A minibinder for a Streptomyces integrase

The surface our binder covers is mostly loops, with a little strand and helix. It is rich in arginine and lysine, with prolines and a tryptophan among them, and it belongs to an integrase from Streptomyces, possibly a single domain of it. Every structure and every effect on binding here is computed by a model, not measured in a laboratory.

Here is the target: MALPKKGSRRITVDGIEYRWRIRRKPSYMQGLCWTPLTYAIEAASGSQPGTTLIVTSGQAHPSNWVGAEAVPIRPAHVAASIREARDRGWEPTKAGSPFQLDRSAGFIAQQ

And here is the 71-residue starting binder: QKIKALILLFKIHDKISDYLFDYAQDLIEKADKKGGSDEELDDVYDEYAKIQNKINKIFKLLFIYIILFSQ

Predicted starting complex, target first:
Amino acid sequence: MALPKKGSRRITVDGIEYRWRIRRKPSYMQGLCWTPLTYAIEAASGSQPGTTLIVTSGQAHPSNWVGAEAVPIRPAHVAASIREARDRGWEPTKAGSPFQLDRSAGFIAQQ
Amino acid sequence: QKIKALILLFKIHDKISDYLFDYAQDLIEKADKKGGSDEELDDVYDEYAKIQNKINKIFKLLFIYIILFSQ
């Protein structure tokens, strides 16, 4: 399933256009800061749905319930994720299961 | 009752957070469509983070108050 166009942002990395989206609501685990914020990326300019990239970031969801400080995901973070995923073999235009990229190093889960 | 107050508090936090997120995304999307600079987009991100952090702090204080002092 392609990302919804509403609430997604475009980004161009190495000549390819992508869309990316952070979910507005945290999951229960993200709200408790047991797990970090995740976001999704897919190719914007392809004629067919491809493989979604799921990035696990190193920070809390901004709408968490435990007062962890919010830091928005910036385009530079997204571009780095795209490049790393491509280097690891993510093929955004080919169908398949979501490609997982773990960038959560340094995240301190709340207890 | 504490339970009803806590449910209402979470609902309010959820609604304010949804509104703030959607408002920031709308501003970013409009700026992107008009070719907005990285500086303009960074300003929207910074303002969003500042406001959301204040909301989270207020939410935490109200949560503690309800647990300790209400009813």

The binder's first helix sets aspartates against the target's R24 and K25. Its second helix runs past the target's P62, P72 and R74. Each mutant is made from the running best and compared with it, and mutations always refer to the binder.

After Q52→N, in the second helix, predicted affinity is about the same. The glutamine rests against the target's P62, while the shorter asparagine hydrogen-bonds to that proline's backbone. The binder shifts, gaining packing nearby but losing its salt bridges to target K25, and these may cancel. We keep the glutamine.

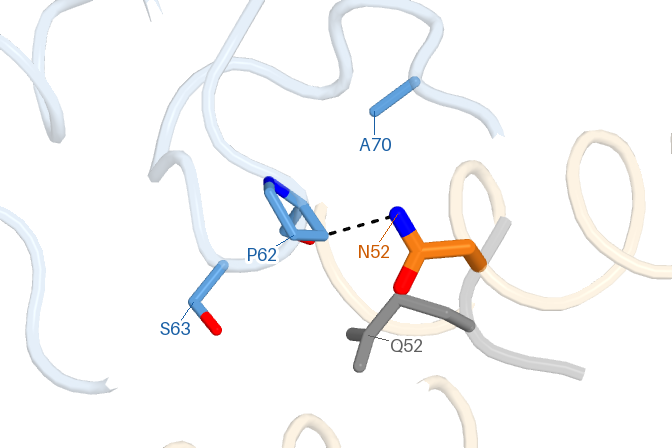
Q52→N beside target P62, S63 and A70, with the old side chain in gray, the new one in orange and target residues in blue. These views use one predicted model apiece and draw its polar contacts as dashes; the text counts only contacts that most of the models share.

Swapped into the running best, K60→I leaves modelled binding roughly unchanged. This second-helix lysine only grazes the target's V66, so it may have little to lose. The mutant cannot be placed reliably, though, and we keep the lysine.

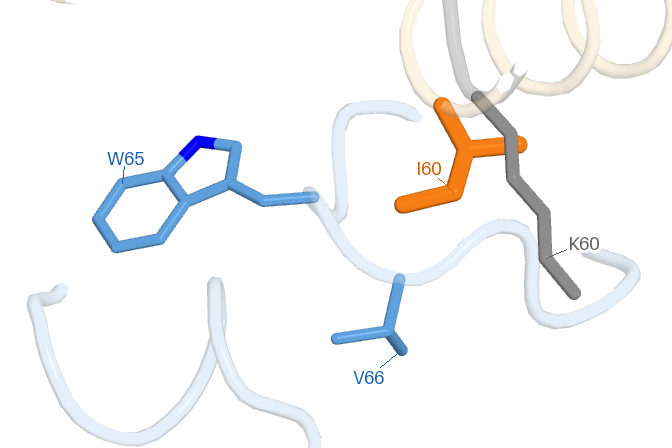
K60→I near target W65 and V66.

With S17→G in place, predicted binding falls. The serine, in the first helix, just brushes target S63, and the mutant's position is uncertain. The contacts don't explain the drop, although glycine does tend to destabilize helices. The serine stays.

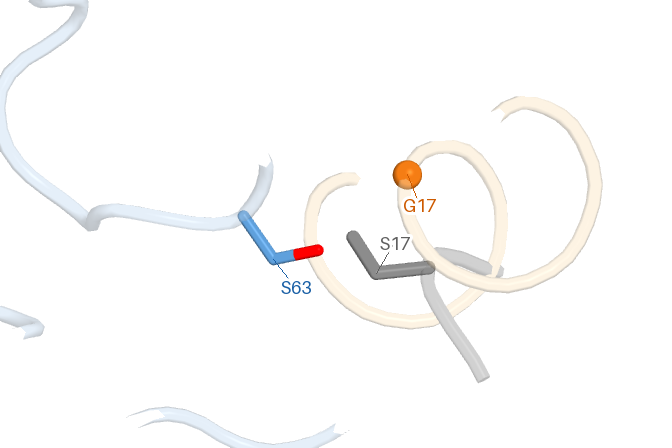
S17→G near target S63.

Per the model, I28→E + F59→D probably lowers affinity. The first-helix isoleucine lies against target R9, and the second-helix phenylalanine against target W65. Acids would replace that hydrophobic packing poorly, but with no trustworthy structure and both changed together, we cannot assign blame. Neither is kept.

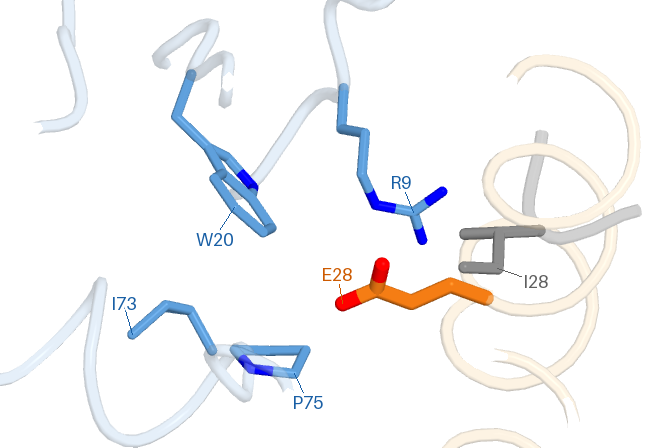
I28→E among target R9, W20, I73 and P75.

A change is made to the second helix: D46→Y. The predicted outcome for binding is a decline. The aspartate forms a salt bridge with target R74, which tyrosine cannot do, and the ring may also be too bulky. The model finds no convincing placement to check this against, and we set the mutant aside.

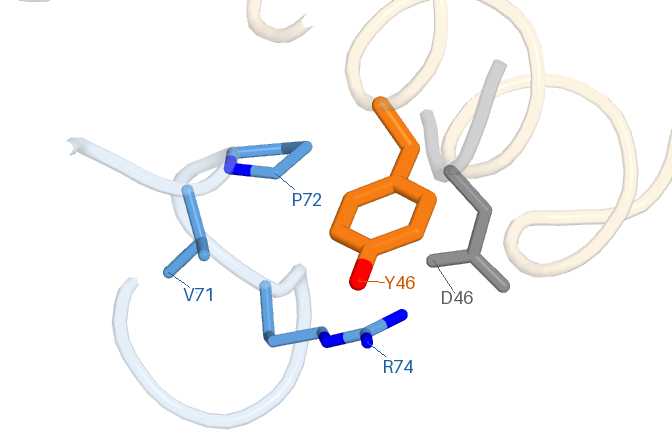
D46→Y near target V71, P72 and R74.

After I28→Y, computed affinity is higher. Like the isoleucine, the tyrosine leans on target R9, and the binder's Q25 now hydrogen-bonds to the backbone of target S8. An aromatic face suits arginine's flat, charged end, which plausibly helps settle the first helix here. This becomes the running best.

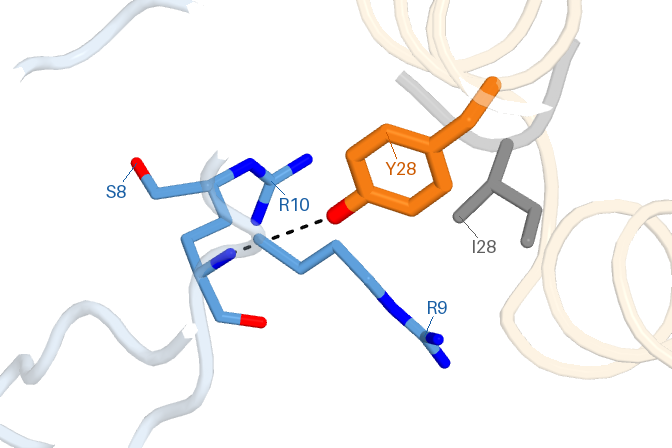
I28→Y beside target S8, R9 and R10.

Swapped into the running best, K33→E + F59→Y boosts predicted binding. F59 by now only skims target W65, whereas the tyrosine sits against it. The binder's E29 also reaches target K6, and its D42 pairs with target R74. Position 33, in the first helix, makes no lasting contact either way, but an acid there could suit so positive a target. We cannot divide the credit, and both go forward.

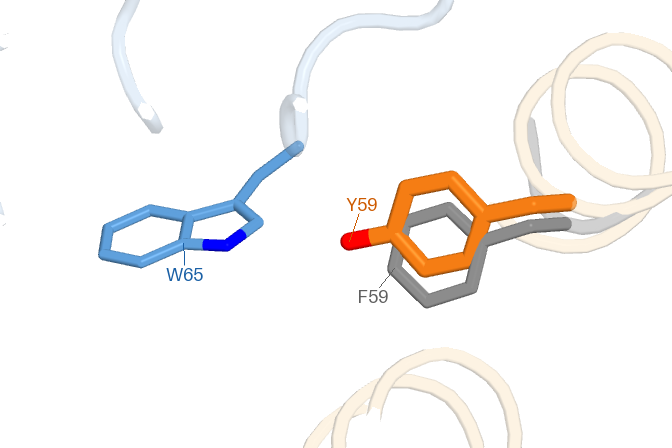
F59→Y beside target W65.

With D32→E + Q52→R in place, modelled binding falls. In the first helix, the aspartate's salt bridge to target R10 gives way to a glancing touch. The arginine hydrogen-bonds to the backbone of target P62 but gives up the glutamine's packing on target A70. The binder's Y28 and E29 lose their backbone hydrogen bonds to the target as well. This mutant alone cannot tell us which mutation is responsible, and we drop it.

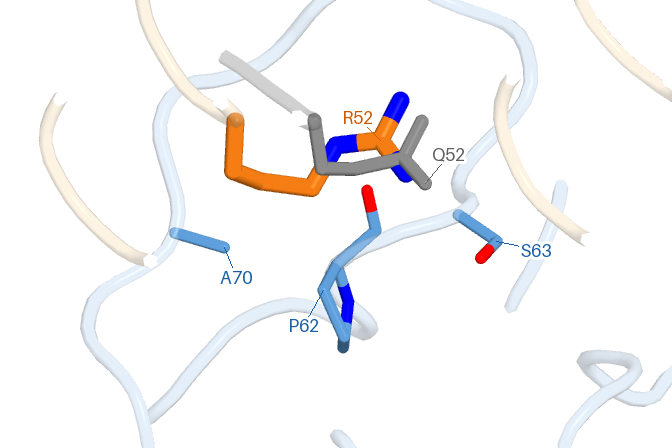
Q52→R near target P62, S63 and A70.

Per the model, A49→E probably lowers affinity a great deal. Both side chains touch target P72 from the second helix, but with glutamate, contacts with target I22, R24 and R74 are lost elsewhere. A long, charged group probably crowds a spot that fits a methyl, so we keep the alanine.

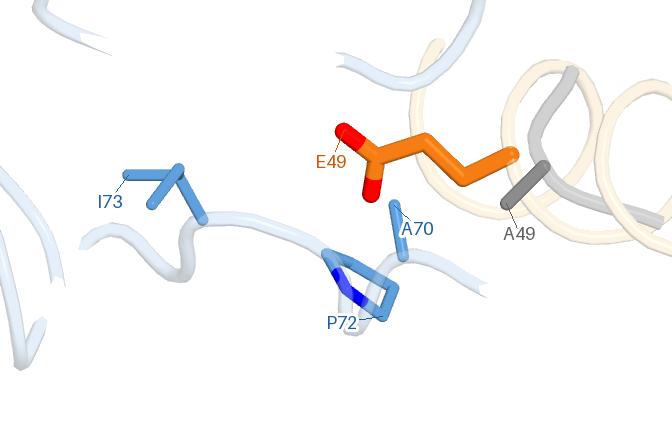
A49→E near target A70, P72 and I73.

A change is made to the binder: D32→E, on its own. The predicted outcome is an improvement. The longer acid switches its salt bridge from target R10 to target R19. The binder's L41 now packs against R10, and its Y59 hydrogen-bonds to the backbone of target W65. We adopt the glutamate. Notice that this points to Q52→R as the problem in the earlier pair, perhaps because a long, positive side chain fits badly on this basic target.

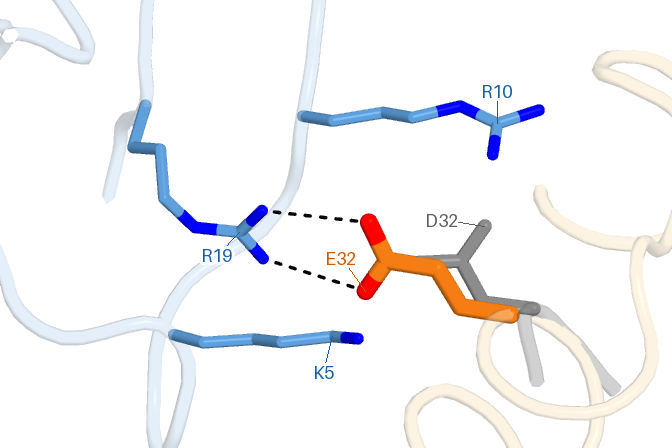
D32→E among target K5, R10 and R19.

After D46→E, predicted affinity is about the same. Either acid makes the salt bridge to target R74, so the extra reach seems to add nothing. The running best stands.

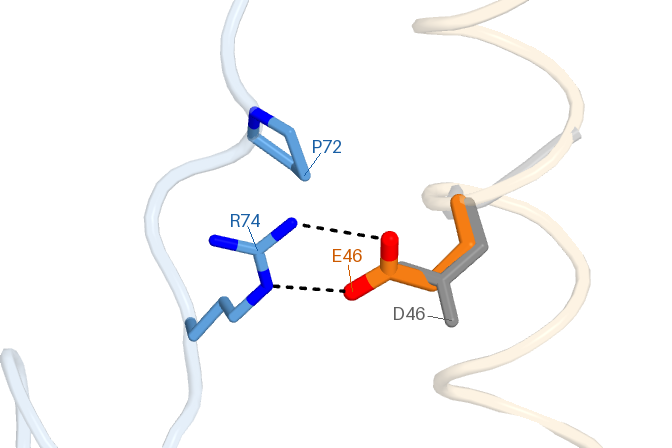
D46→E beside target P72 and R74.

Swapped into the running best, F21→M + L41→Y severely impairs modelled binding. The first-helix phenylalanine lies against target R23 and R24, and methionine retains only R24. In the second helix, tyrosine loses the leucine's hold on target R10. The binder's E29 also lets go of target K6 and G7. Either loss of packing could matter, and neither mutation is kept.

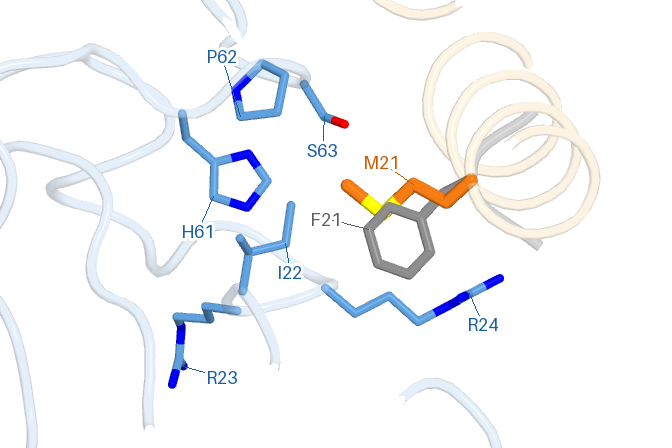
F21→M near target I22, R23, R24 and P62.

With D38→F in place, computed binding stays about level. This second-helix aspartate pairs with target R10, while the ring only brushes target I11 and P75. Other contacts with R10 disappear, but new ones with target R9, I22 and P72 may compensate. We keep the aspartate.

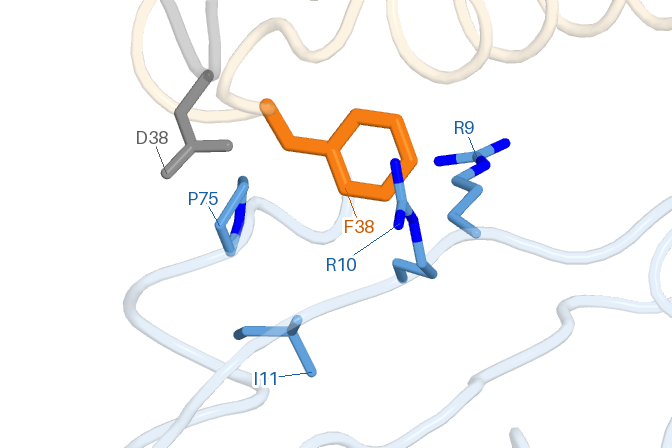
D38→F near target R9, R10, I11 and P75.

Per the model, E29→D + L41→A probably lowers affinity sharply. The first-helix glutamate packs against target K6 and hydrogen-bonds to the backbone of target G7, while aspartate hardly reaches target S8. Alanine loses the leucine's contact with target R10, and the binder's G36 and D38 release that arginine too. Both side chains may simply be too short, though we cannot separate their effects. We discard the pair.

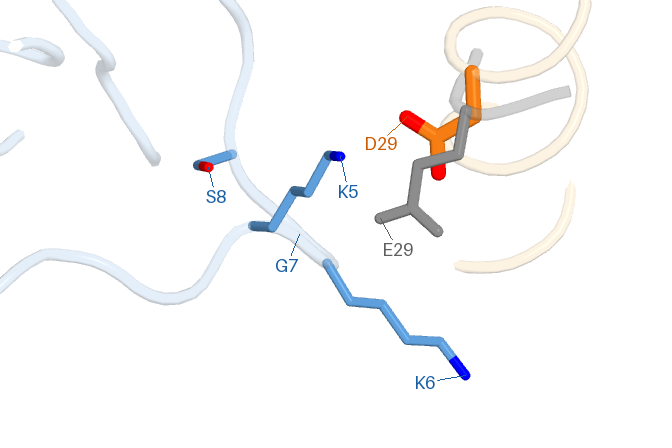
E29→D beside target K5, K6, G7 and S8.

A change is made to the second helix: V44→I + D46→L. The predicted outcome is an improvement. Leucine trades the salt bridge to target R74 for packing against both R74 and P72. So position 46 does not seem to need a charge, and a medium-sized aliphatic group may fit where tyrosine does not. Position 44 has no lasting target contact either way, but could help through the binder's own packing, so the credit belongs to the pair. Both join the running best.

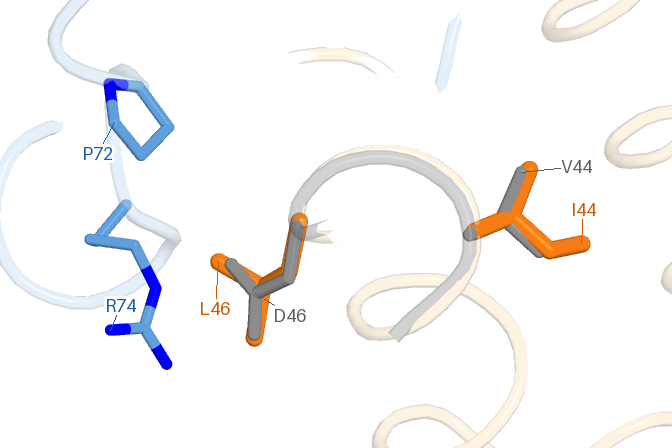
V44→I + D46→L, with target P72 and R74.

After Q25→Y, predicted affinity is lower. The first-helix glutamine touches target G7 and hydrogen-bonds to the backbone of target S8. Tyrosine bonds to the backbone of target K5 instead and packs against target K6 and G7, but the binder's E29 loses its hydrogen bond to G7, and its L41 leaves target R10. The ring seems to disturb its neighbors, so the glutamine stays.

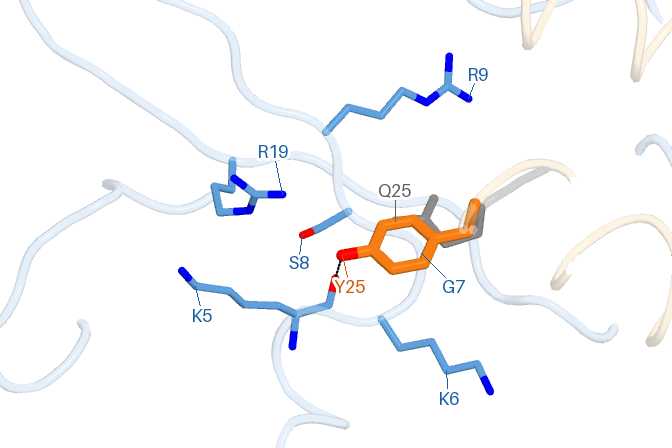
Q25→Y beside target K5, K6, G7 and S8.

Swapped into the running best, D14→F + E32→I greatly impairs predicted binding. These first-helix acids form salt bridges with target K25 and R19, respectively, and neither hydrophobic replacement can do that. Lost charge pairing is a reasonable guess, but the mutant has no dependable structure and we cannot say which loss matters more. Both acids remain.

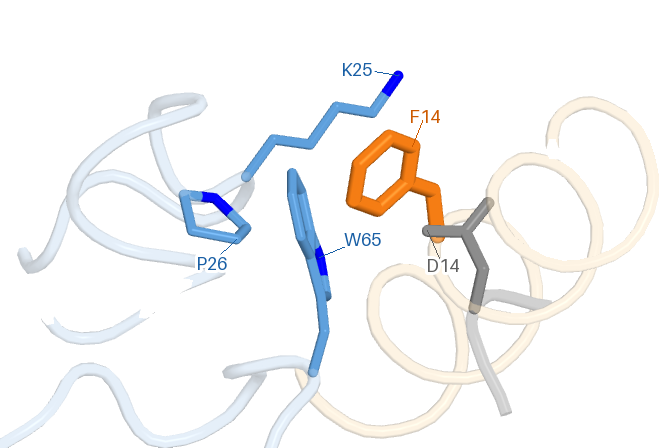
D14→F near target K25, P26 and W65.

With Q25→Y + Y45→E in place, modelled binding falls steeply. Y25 touches target G7 but lacks the glutamine's backbone hydrogen bond. In the second helix, Y45 lies against target R9, whereas glutamate scarcely meets R9 or P72. Since Q25→Y alone costs less, losing Y45 probably adds to the damage, even though the replacement has the opposite charge to arginine. Neither is kept.

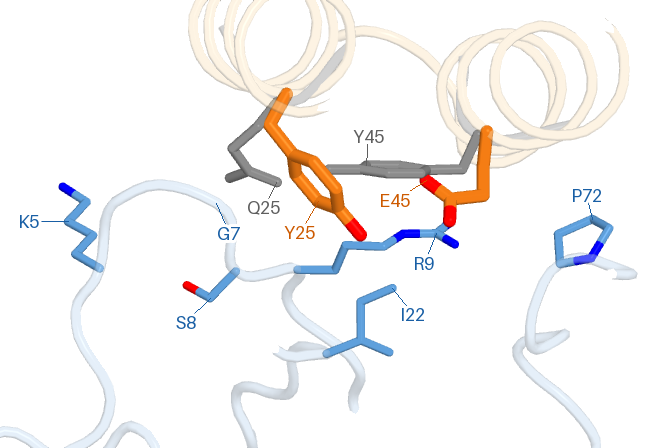
Q25→Y + Y45→E near target G7, S8, R9 and P72.

The best design overall therefore carries I28→Y + D32→E + K33→E + V44→I + D46→L + F59→Y. It is predicted to bind far better than the starting binder, and the model is confident of its interface.

Here is its sequence: QKIKALILLFKIHDKISDYLFDYAQDLYEKAEEKGGSDEELDDIYLEYAKIQNKINKIYKLLFIYIILFSQ

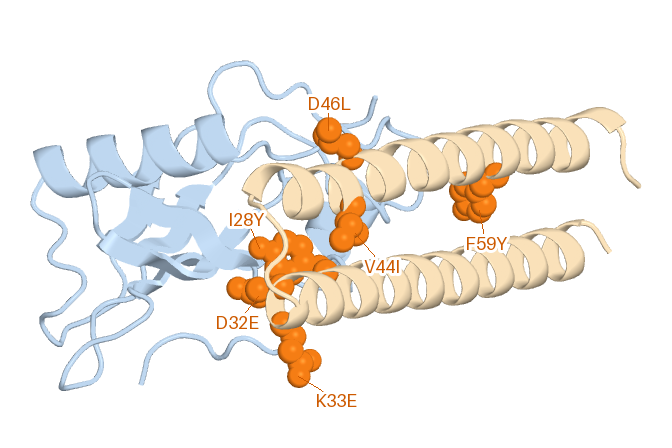
The whole final complex, with the target in pale blue, the binder in pale orange and the side chains that differ from the start as orange spheres.

So what does this target want? The predictions favor acids facing its basic residues: binder D14, D18 and D22 for target R24 and K25, E32 for R19, and D42 for R9 and R74. Reach appears to matter, with glutamate preferred at binder position 32 and probably at 29, while the acid at 38 is replaceable.

They also favor packing against those arginines, with binder Y28 and Y45 on target R9, F21 on R24, and L41 on R10. Around the target's P72, the binder does best with a small alanine at 49 and, alongside I44, a leucine at 46. Binder Q25 and the amides at 53 and 56 hydrogen-bond to the target's backbone, an amide at 52 suits target P62, and the binder's F10 and Y59 cover target W65. Several of these positions were changed only in pairs, or never, so their individual importance is less certain.

The predictions argue against glycine at binder position 17, tyrosine at 25 or 46, glutamate at 49 and arginine at 52. And however positive this surface is, they discourage giving up close packing, as at 45 and 49, just to add another acid.